Nanobody mutations against a DUF317 domain-containing protein

The binder covers a mixed surface of loops, strands and helices on a DUF317 domain-containing protein from Thermomonosporaceae. All structures and effects on binding here are computed, not measured, and may be mistaken.

Target: MSLRDVGWSQQHPTKTLTDPDDGPIEVDVEMVPLIEAVWAAGHTTIMSCQDIGESILTGGTVIPEHLWERNGAYYLGMAWLKVPADQGPRLMTTWEPLARQRRGEWLAQVPIQGGRLCGYASIHLPREQITQATDLLT

Starting nanobody: QVQLVESGGGLVQPRGSLRLSCAASGFTLSNYYMSWYRQAPGKEREMVSTIRRGSGRTNYSDSVKGRFTISRDNAKNTVYLHMNSLKPEDTAVYYCNAIGKFYDPWGQGTQVTVSS

Here is the predicted structure of the unmutated complex.
């Protein structure tokens, strides 16, 4: 039985937080301080995960099963969040000193269409730096 | 596994009505942002309506405000798009989407044709 039988958000232990816009939502427990700090800093979150590699390996994404082992291993130890596209660069400006400490372990994808930011930005960071990322926002 | 299946599309006359359904399996859809998008031939896919996780707050594109209504039935794990006062410009393939971890799941689409 895969963890996907109990829903995507249940691959990790969660805590219910009150999103300013969405009301009660489930957040992975290791992400809780960071997500609260992101909201307190005036930003919005769309989705988050404390370890996207673990989620891939347990079927918590739409990645085809034959790719779980390889892609899961690649992303193991990477926390992740998705924010509105215009907020991605603002957050990365704040987190630049941490990204510099561990070059190549941060990934930020900000979609651009027609020369303008659009959609949602994705930010991957080392799971080990979640606390430091939180501290830079508080 | 995770799947979104749209239904309810078809041929309809101007000023007519349709209800689209999006049935989700493999996840609890009320925990996720759910959207309807549409794509007409030769055009980019555009957002039509969203319903937020949790509280279920809704948003609409300007082109459909007052005519379309998104709704959610948690017991059936289904999102609906109620379309009224249809216009030829509403002709498109309509897609259901959830914002997911890593990749977003999409349905395969349902065709809506509003003939003049």
């Amino acid at each position: 039985m895969s963890l996907r039988d109990v829903g995507w958000s249940q691959q990790h232990p969660t805590k219910t937080l009150t999103d300013p816009d969405d009301g009660p939502i489930e957040v992975d427990v290791e992400m809780v301080p960071l997500i609260e700090a992101v909201w307190a800093a005036g930003h919005t979150t769309i989705m988050s995960c404390q370890d996207i590699g673990e989620s891939i390996l347990t079927g918590g994404t739409v990645i085809p099963e034959h790719l779980w082992e390889r892609n899961g291993a690649y992303y193991l130890g990477m926390a992740w969040l998705k924010v509105p596209a215009d907020q991605g660069p603002r957050l990365m400006t704040t987190w630049e000193p941490l990204a510099r400490q561990r070059r190549g372990e941060w990934l930020a994808q900000v979609p651009i269409q027609g020369g303008r930011l659009c959609g949602y930005a994705s930010i991957h960071l080392p799971r080990e730096q979640i606390t430091q990322a939180t501290d830079l926002l508080t | 596994q995770v799947q979104l299946v749209e239904s309810g599309g078809g041929l309809v006359q101007p000023r007519g009505s349709l209800r689209l359904s999006c049935a989700a399996s493999g996840f609890t859809l009320s925990n996720y942002y759910m959207s309807w998008y549409r794509q007409a031939p030769g055009k980019e896919r555009e957002m039509v309506s969203t319903i937020r996780r949790g509280s279920g707050r809704t948003n609409y594109s300007d082109s459909v405000k007052g005519r379309f209504t998104i709704s959610r039935d948690n017991a059936k794990n289904t999102v609906y798009l109620h379309m009224n006062s249809l216009k030829p410009e509403d002709t498109a393939v309509y897609y259901c989407n959830a914002i997911g971890k890593f990749y977003d799941p999409w349905g395969q689409g349902t065709q809506v044709t509003v003939s003049s």

Numbering runs sequentially along each chain, without an antibody scheme. Mutations are always in the binder, and each design is built on and compared with the best design so far.

1. What do Y33R in CDR1 and G100N in CDR3 do together? Result: The design is far inferior by the score and is dropped. Y33 originally hydrogen-bonds to target D22 and rests against I46, while G100 grazes target W8, M47, W80 and K82. Asparagine may crowd that spot, but no reliable pose emerges, and neither mutation can be blamed alone.

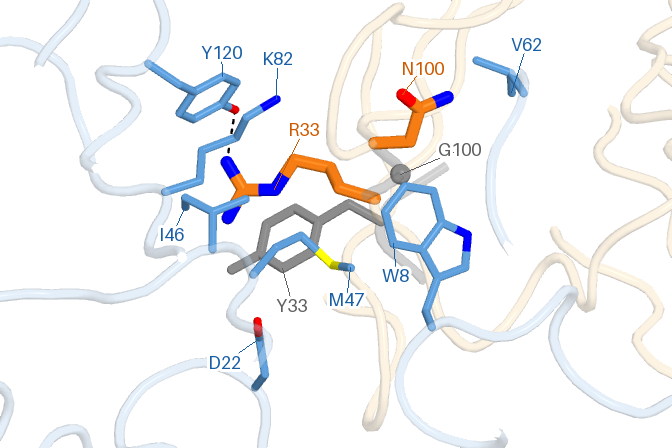
Y33R and G100N near target D22, I46 and K82, with old side chains gray, new ones orange and target residues blue. Here and below, any dashes link polar atoms that lie close in one sampled model; only those that persist from model to model count as bonds in the text.

2. How does CDR2 respond to R53D with S55G? Result: The pair is expected to reduce affinity greatly. Before mutation, R53 forms salt bridges with target D19 and D22, and S55 makes a backbone hydrogen bond with D22. The variant cannot be placed dependably, perhaps because it brings an acid to an acidic patch.

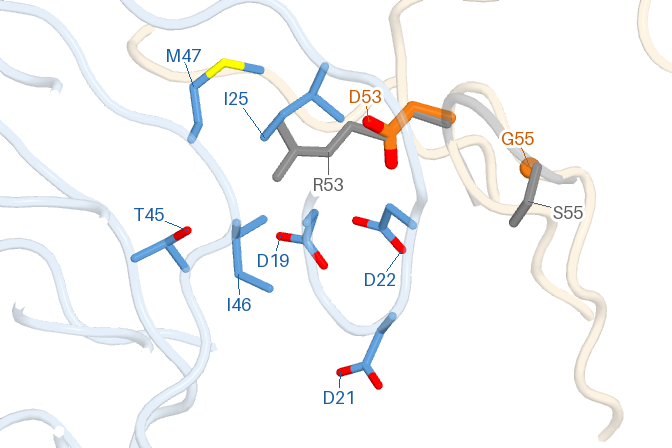
R53D and S55G laid onto the earlier pose, near target D19, D21 and D22.

3. Does Y32F in CDR1 matter? Result: The score is about level, so the starting design stays. Either ring lies against target W8 and M47, suggesting that the hydroxyl contributes little in this pose.

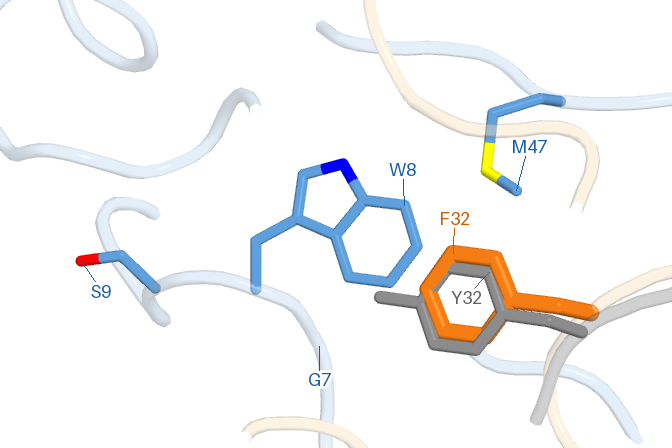
Y32F beside target W8 and M47.

4. What about R53D alone? Result: It is far inferior by the score. Besides its salt bridges, arginine hydrogen-bonds to the backbone of target T45 and I46 and leans on I25. Short, negative aspartate is unlikely to replace these contacts, and the pose becomes uncertain. This mutation suffices for a loss like that of design 2.

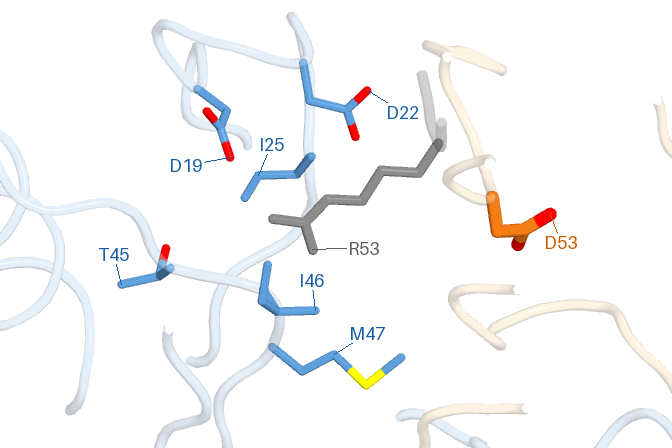
R53D near target D19, D22, T45 and I46.

5. How does R53E fare with F102E in CDR3? Result: The combination is expected to reduce affinity and yields no trustworthy pose. One glutamate would face the target's acids, while the other replaces a ring nestled among target I52, I63 and Y75. Both seem poorly matched, though their effects are not separated.

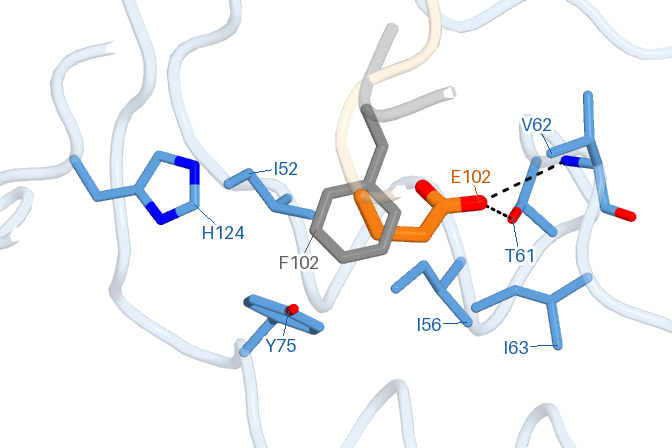
F102E among target I52, I63 and Y75.

6. What follows from G26L in CDR1? Result: Far superior by the score, this becomes the best design so far. Glycine only brushes target G7, whereas leucine meets M1, and the pose shifts. Binder F27 gains target V62, framework E44 gains Q113 and R52 gains D21, while R53 loses its salt bridge to D19. The benefit may come from this broader rearrangement.

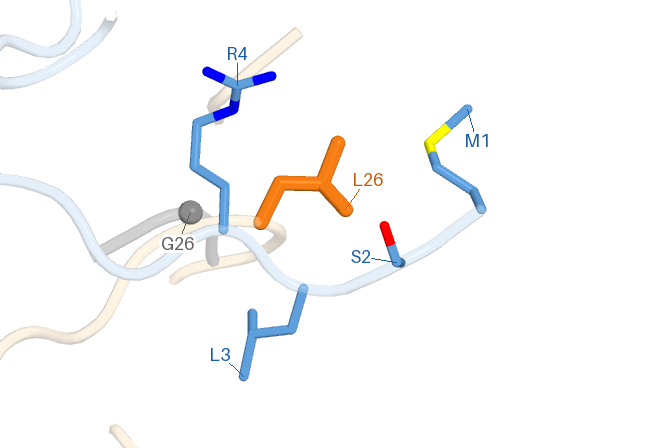
G26L near target M1, L3 and R4, with the old binder laid onto the new pose.

7. What is the effect of Y103L in CDR3? Result: Affinity is expected to fall, so tyrosine stays. Its ring spans target V62 and I63, but leucine holds only V62, and binder F27 loses V62 as well. A broad ring probably covers this nonpolar patch better.

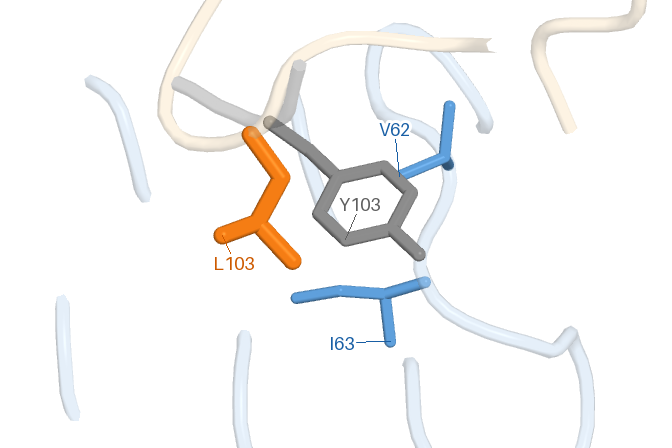
Y103L beside target V62 and I63.

8. How do I99L and F102Y in CDR3 compare? Result: The design is far inferior by the score and has no convincing pose. In the current best, I99 rests on target Y120, and F102 sits among target I52, I56, T61, I63, Y75 and H124. An added hydroxyl may not fit there, but leucine's different branching could also be responsible.

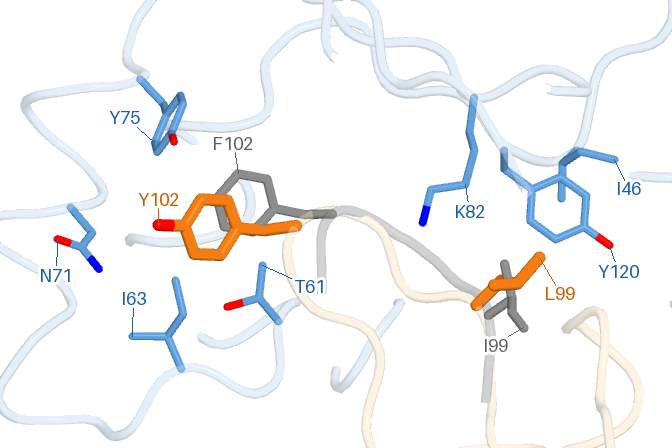
I99L and F102Y near target I63, Y75 and Y120.

9. What happens with L26G in CDR1 and K101P in CDR3? Result: A large reduction in affinity is expected, and the pose is unresolved. L26G undoes the earlier beneficial mutation. K101P removes a long side chain lying against target G7, I52, T61 and W80, and proline may distort the loop. Either could contribute.

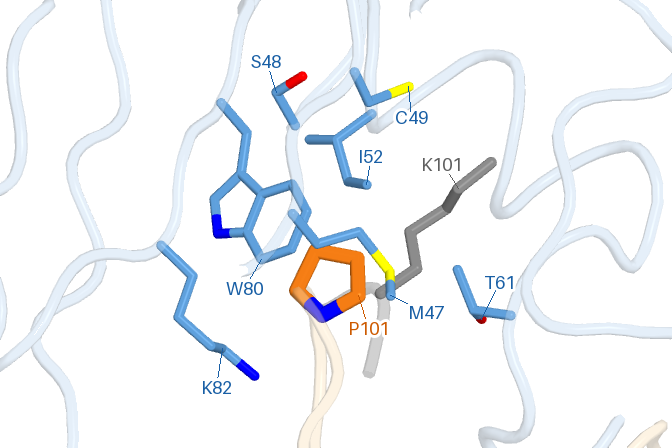
K101P laid onto the earlier pose, near target I52, T61 and W80.

10. What does Y32F do on the G26L background? Result: It is superior by the score and is carried forward. Tyrosine here scarcely reaches target V6 and V62, while phenylalanine settles against V62. Binder K101 gains target M47, although L26 loses M1. The shifted pose apparently gives a nonpolar ring an advantage it lacks in design 3.

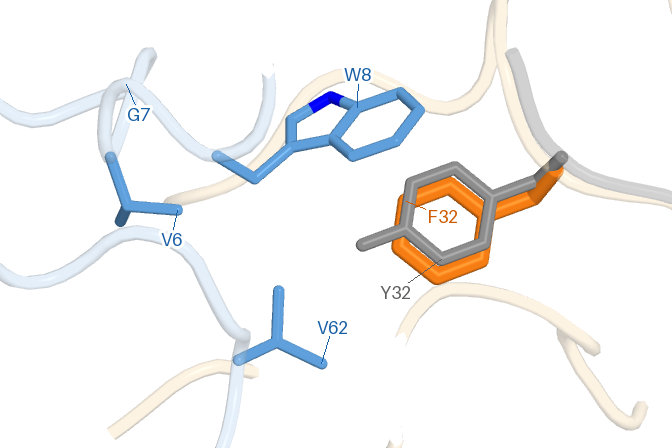
Y32F near target V6, W8 and V62.

11. How does S35V in CDR1 fare? Result: By the score it is inferior, so serine stays. Serine has no consistent target contact, and valine merely grazes target Y120. Binder L26 and F32 gain contacts while K101 loses target M47, a trade that does not clearly explain the decline.

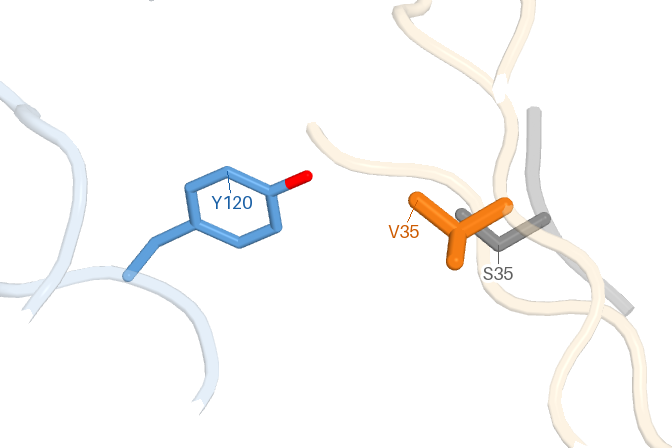
S35V near target Y120.

12. What comes of Y33D in CDR1 with G54T in CDR2? Result: The pair is expected to enhance affinity, and both are kept. Threonine hydrogen-bonds to target D22 through backbone and side chain and touches P24, where glycine made only glancing contact with D22. Binder S55 also gains hydrogen bonds to D22. Aspartate, however, gives up tyrosine's contacts and puts a like charge near D22. The CDR2 network may outweigh that cost, but neither mutation is tested alone.

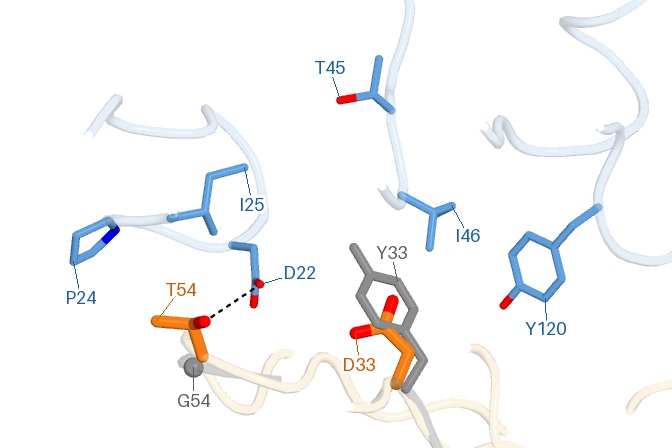
Y33D and G54T near target D22, P24 and I46.

13. Does N31K in CDR1 make a difference? Result: Expected affinity is essentially unchanged, and asparagine stays. Both side chains only skim target D5 and M47, and lysine forms no salt bridge with D5, so this position appears peripheral.

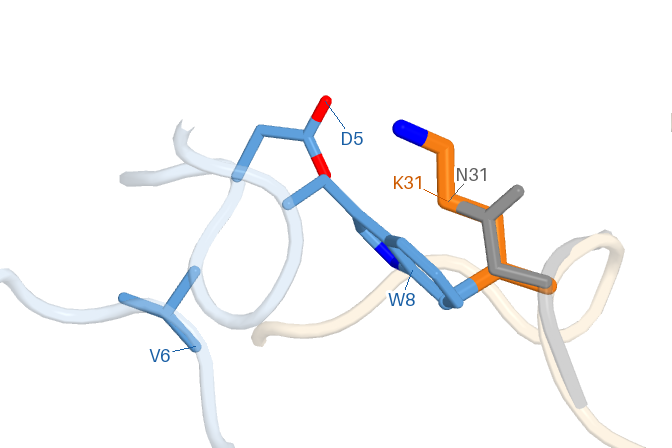
N31K near target D5, V6 and W8.

14. What about L26I in CDR1? Result: The designs are comparable by the score, and leucine is retained. Leucine now just brushes target L3. Isoleucine brings a backbone hydrogen bond with target R4, and binder T28 gains contacts with L3, R4 and D5, yet these bring no evident benefit.

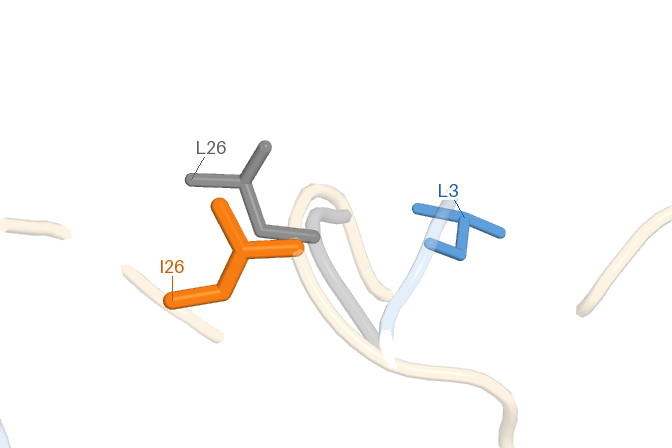
L26I beside target L3.

15. How do I99V and P105R in CDR3 perform? Result: Together they are expected to reduce affinity and are discarded. Position 99 still touches target K82 and Y120, and position 105 still touches V62. However, binder V2 and F27 both lose V62, so looser packing there is a possible cause, attributable to neither mutation individually.

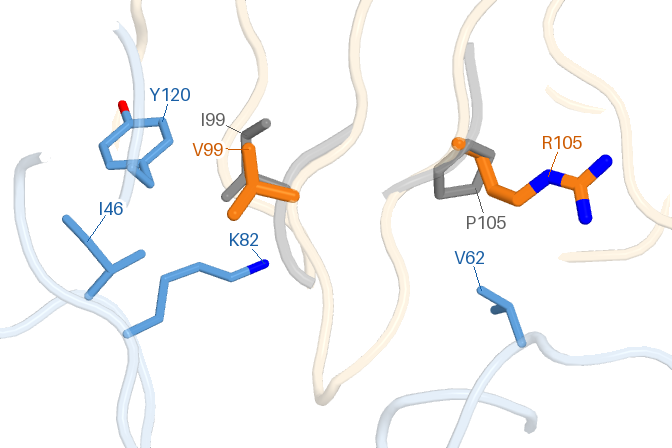
I99V and P105R near target V62, K82 and Y120.

16. What does T54R in CDR2 change? Result: The score is much the same, so threonine stays. Arginine keeps the backbone hydrogen bond to target D22 but loses the side-chain bond and the P24 contact. Its charge yields no salt bridge.

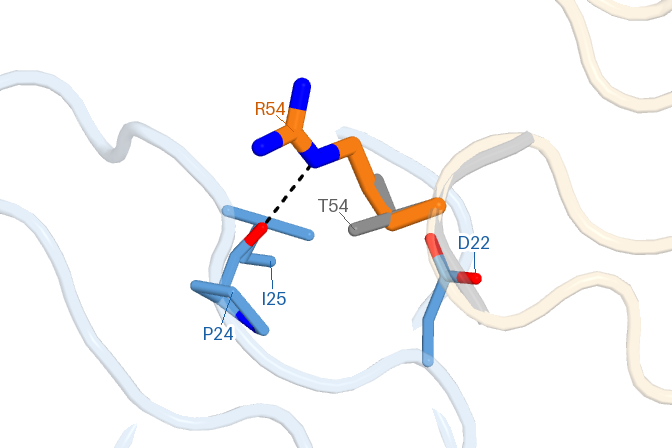
T54R near target D22 and P24.

17. And T54H? Result: No appreciable change in affinity is expected, and threonine again stays. Histidine keeps both kinds of hydrogen bond to target D22 and touches I25 instead of P24. Threonine, arginine and histidine all share the backbone bond, which may matter more than the side chain.

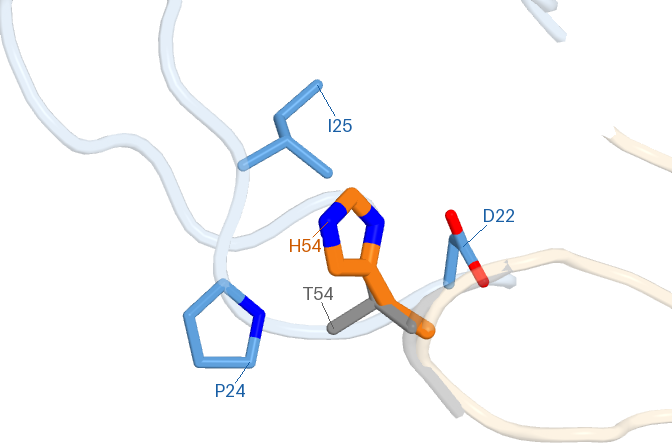
T54H near target D22, P24 and I25.

The best overall is design 12, which carries G26L, Y32F, Y33D and G54T. It is far superior to the start by the score, and its interface is predicted with confidence.

Final nanobody: QVQLVESGGGLVQPRGSLRLSCAASLFTLSNFDMSWYRQAPGKEREMVSTIRRTSGRTNYSDSVKGRFTISRDNAKNTVYLHMNSLKPEDTAVYYCNAIGKFYDPWGQGTQVTVSS

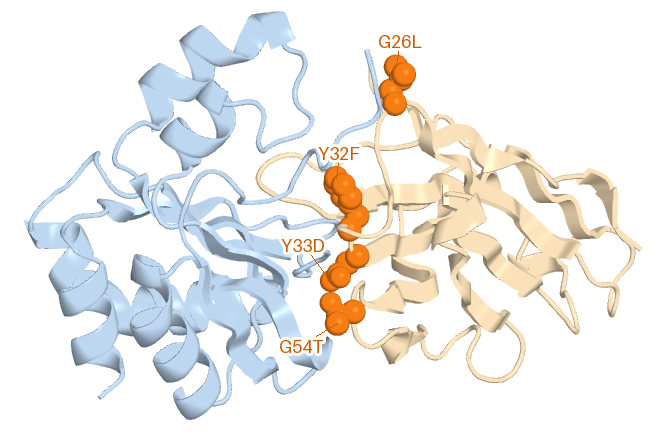
The final complex, with the target pale blue, the binder pale orange and side chains that differ from the start as orange spheres.

The predictions favor a binder that serves two kinds of surface. At acidic target D21 and D22, they favor positive charge and hydrogen-bond donors in CDR2: R53 above all, supported by R52, S55 and R57, with threonine, arginine or histidine at 54. On the largely nonpolar surface around target I52, V62, I63 and Y75, they favor rings at binder 32, 102 and 103, with V2, F27 and P105 also gathered around V62. Binder K101 lies along target W80, I99 covers Y120, and D104 pairs with K82. Leucine or isoleucine is preferred to glycine at binder 26.

The changes to avoid are aspartate at binder 53, leucine at 103 and valine at 35. Mutations at 99 through 102 and at 105 also warrant caution, though they fare poorly only in pairs that leave individual effects unknown.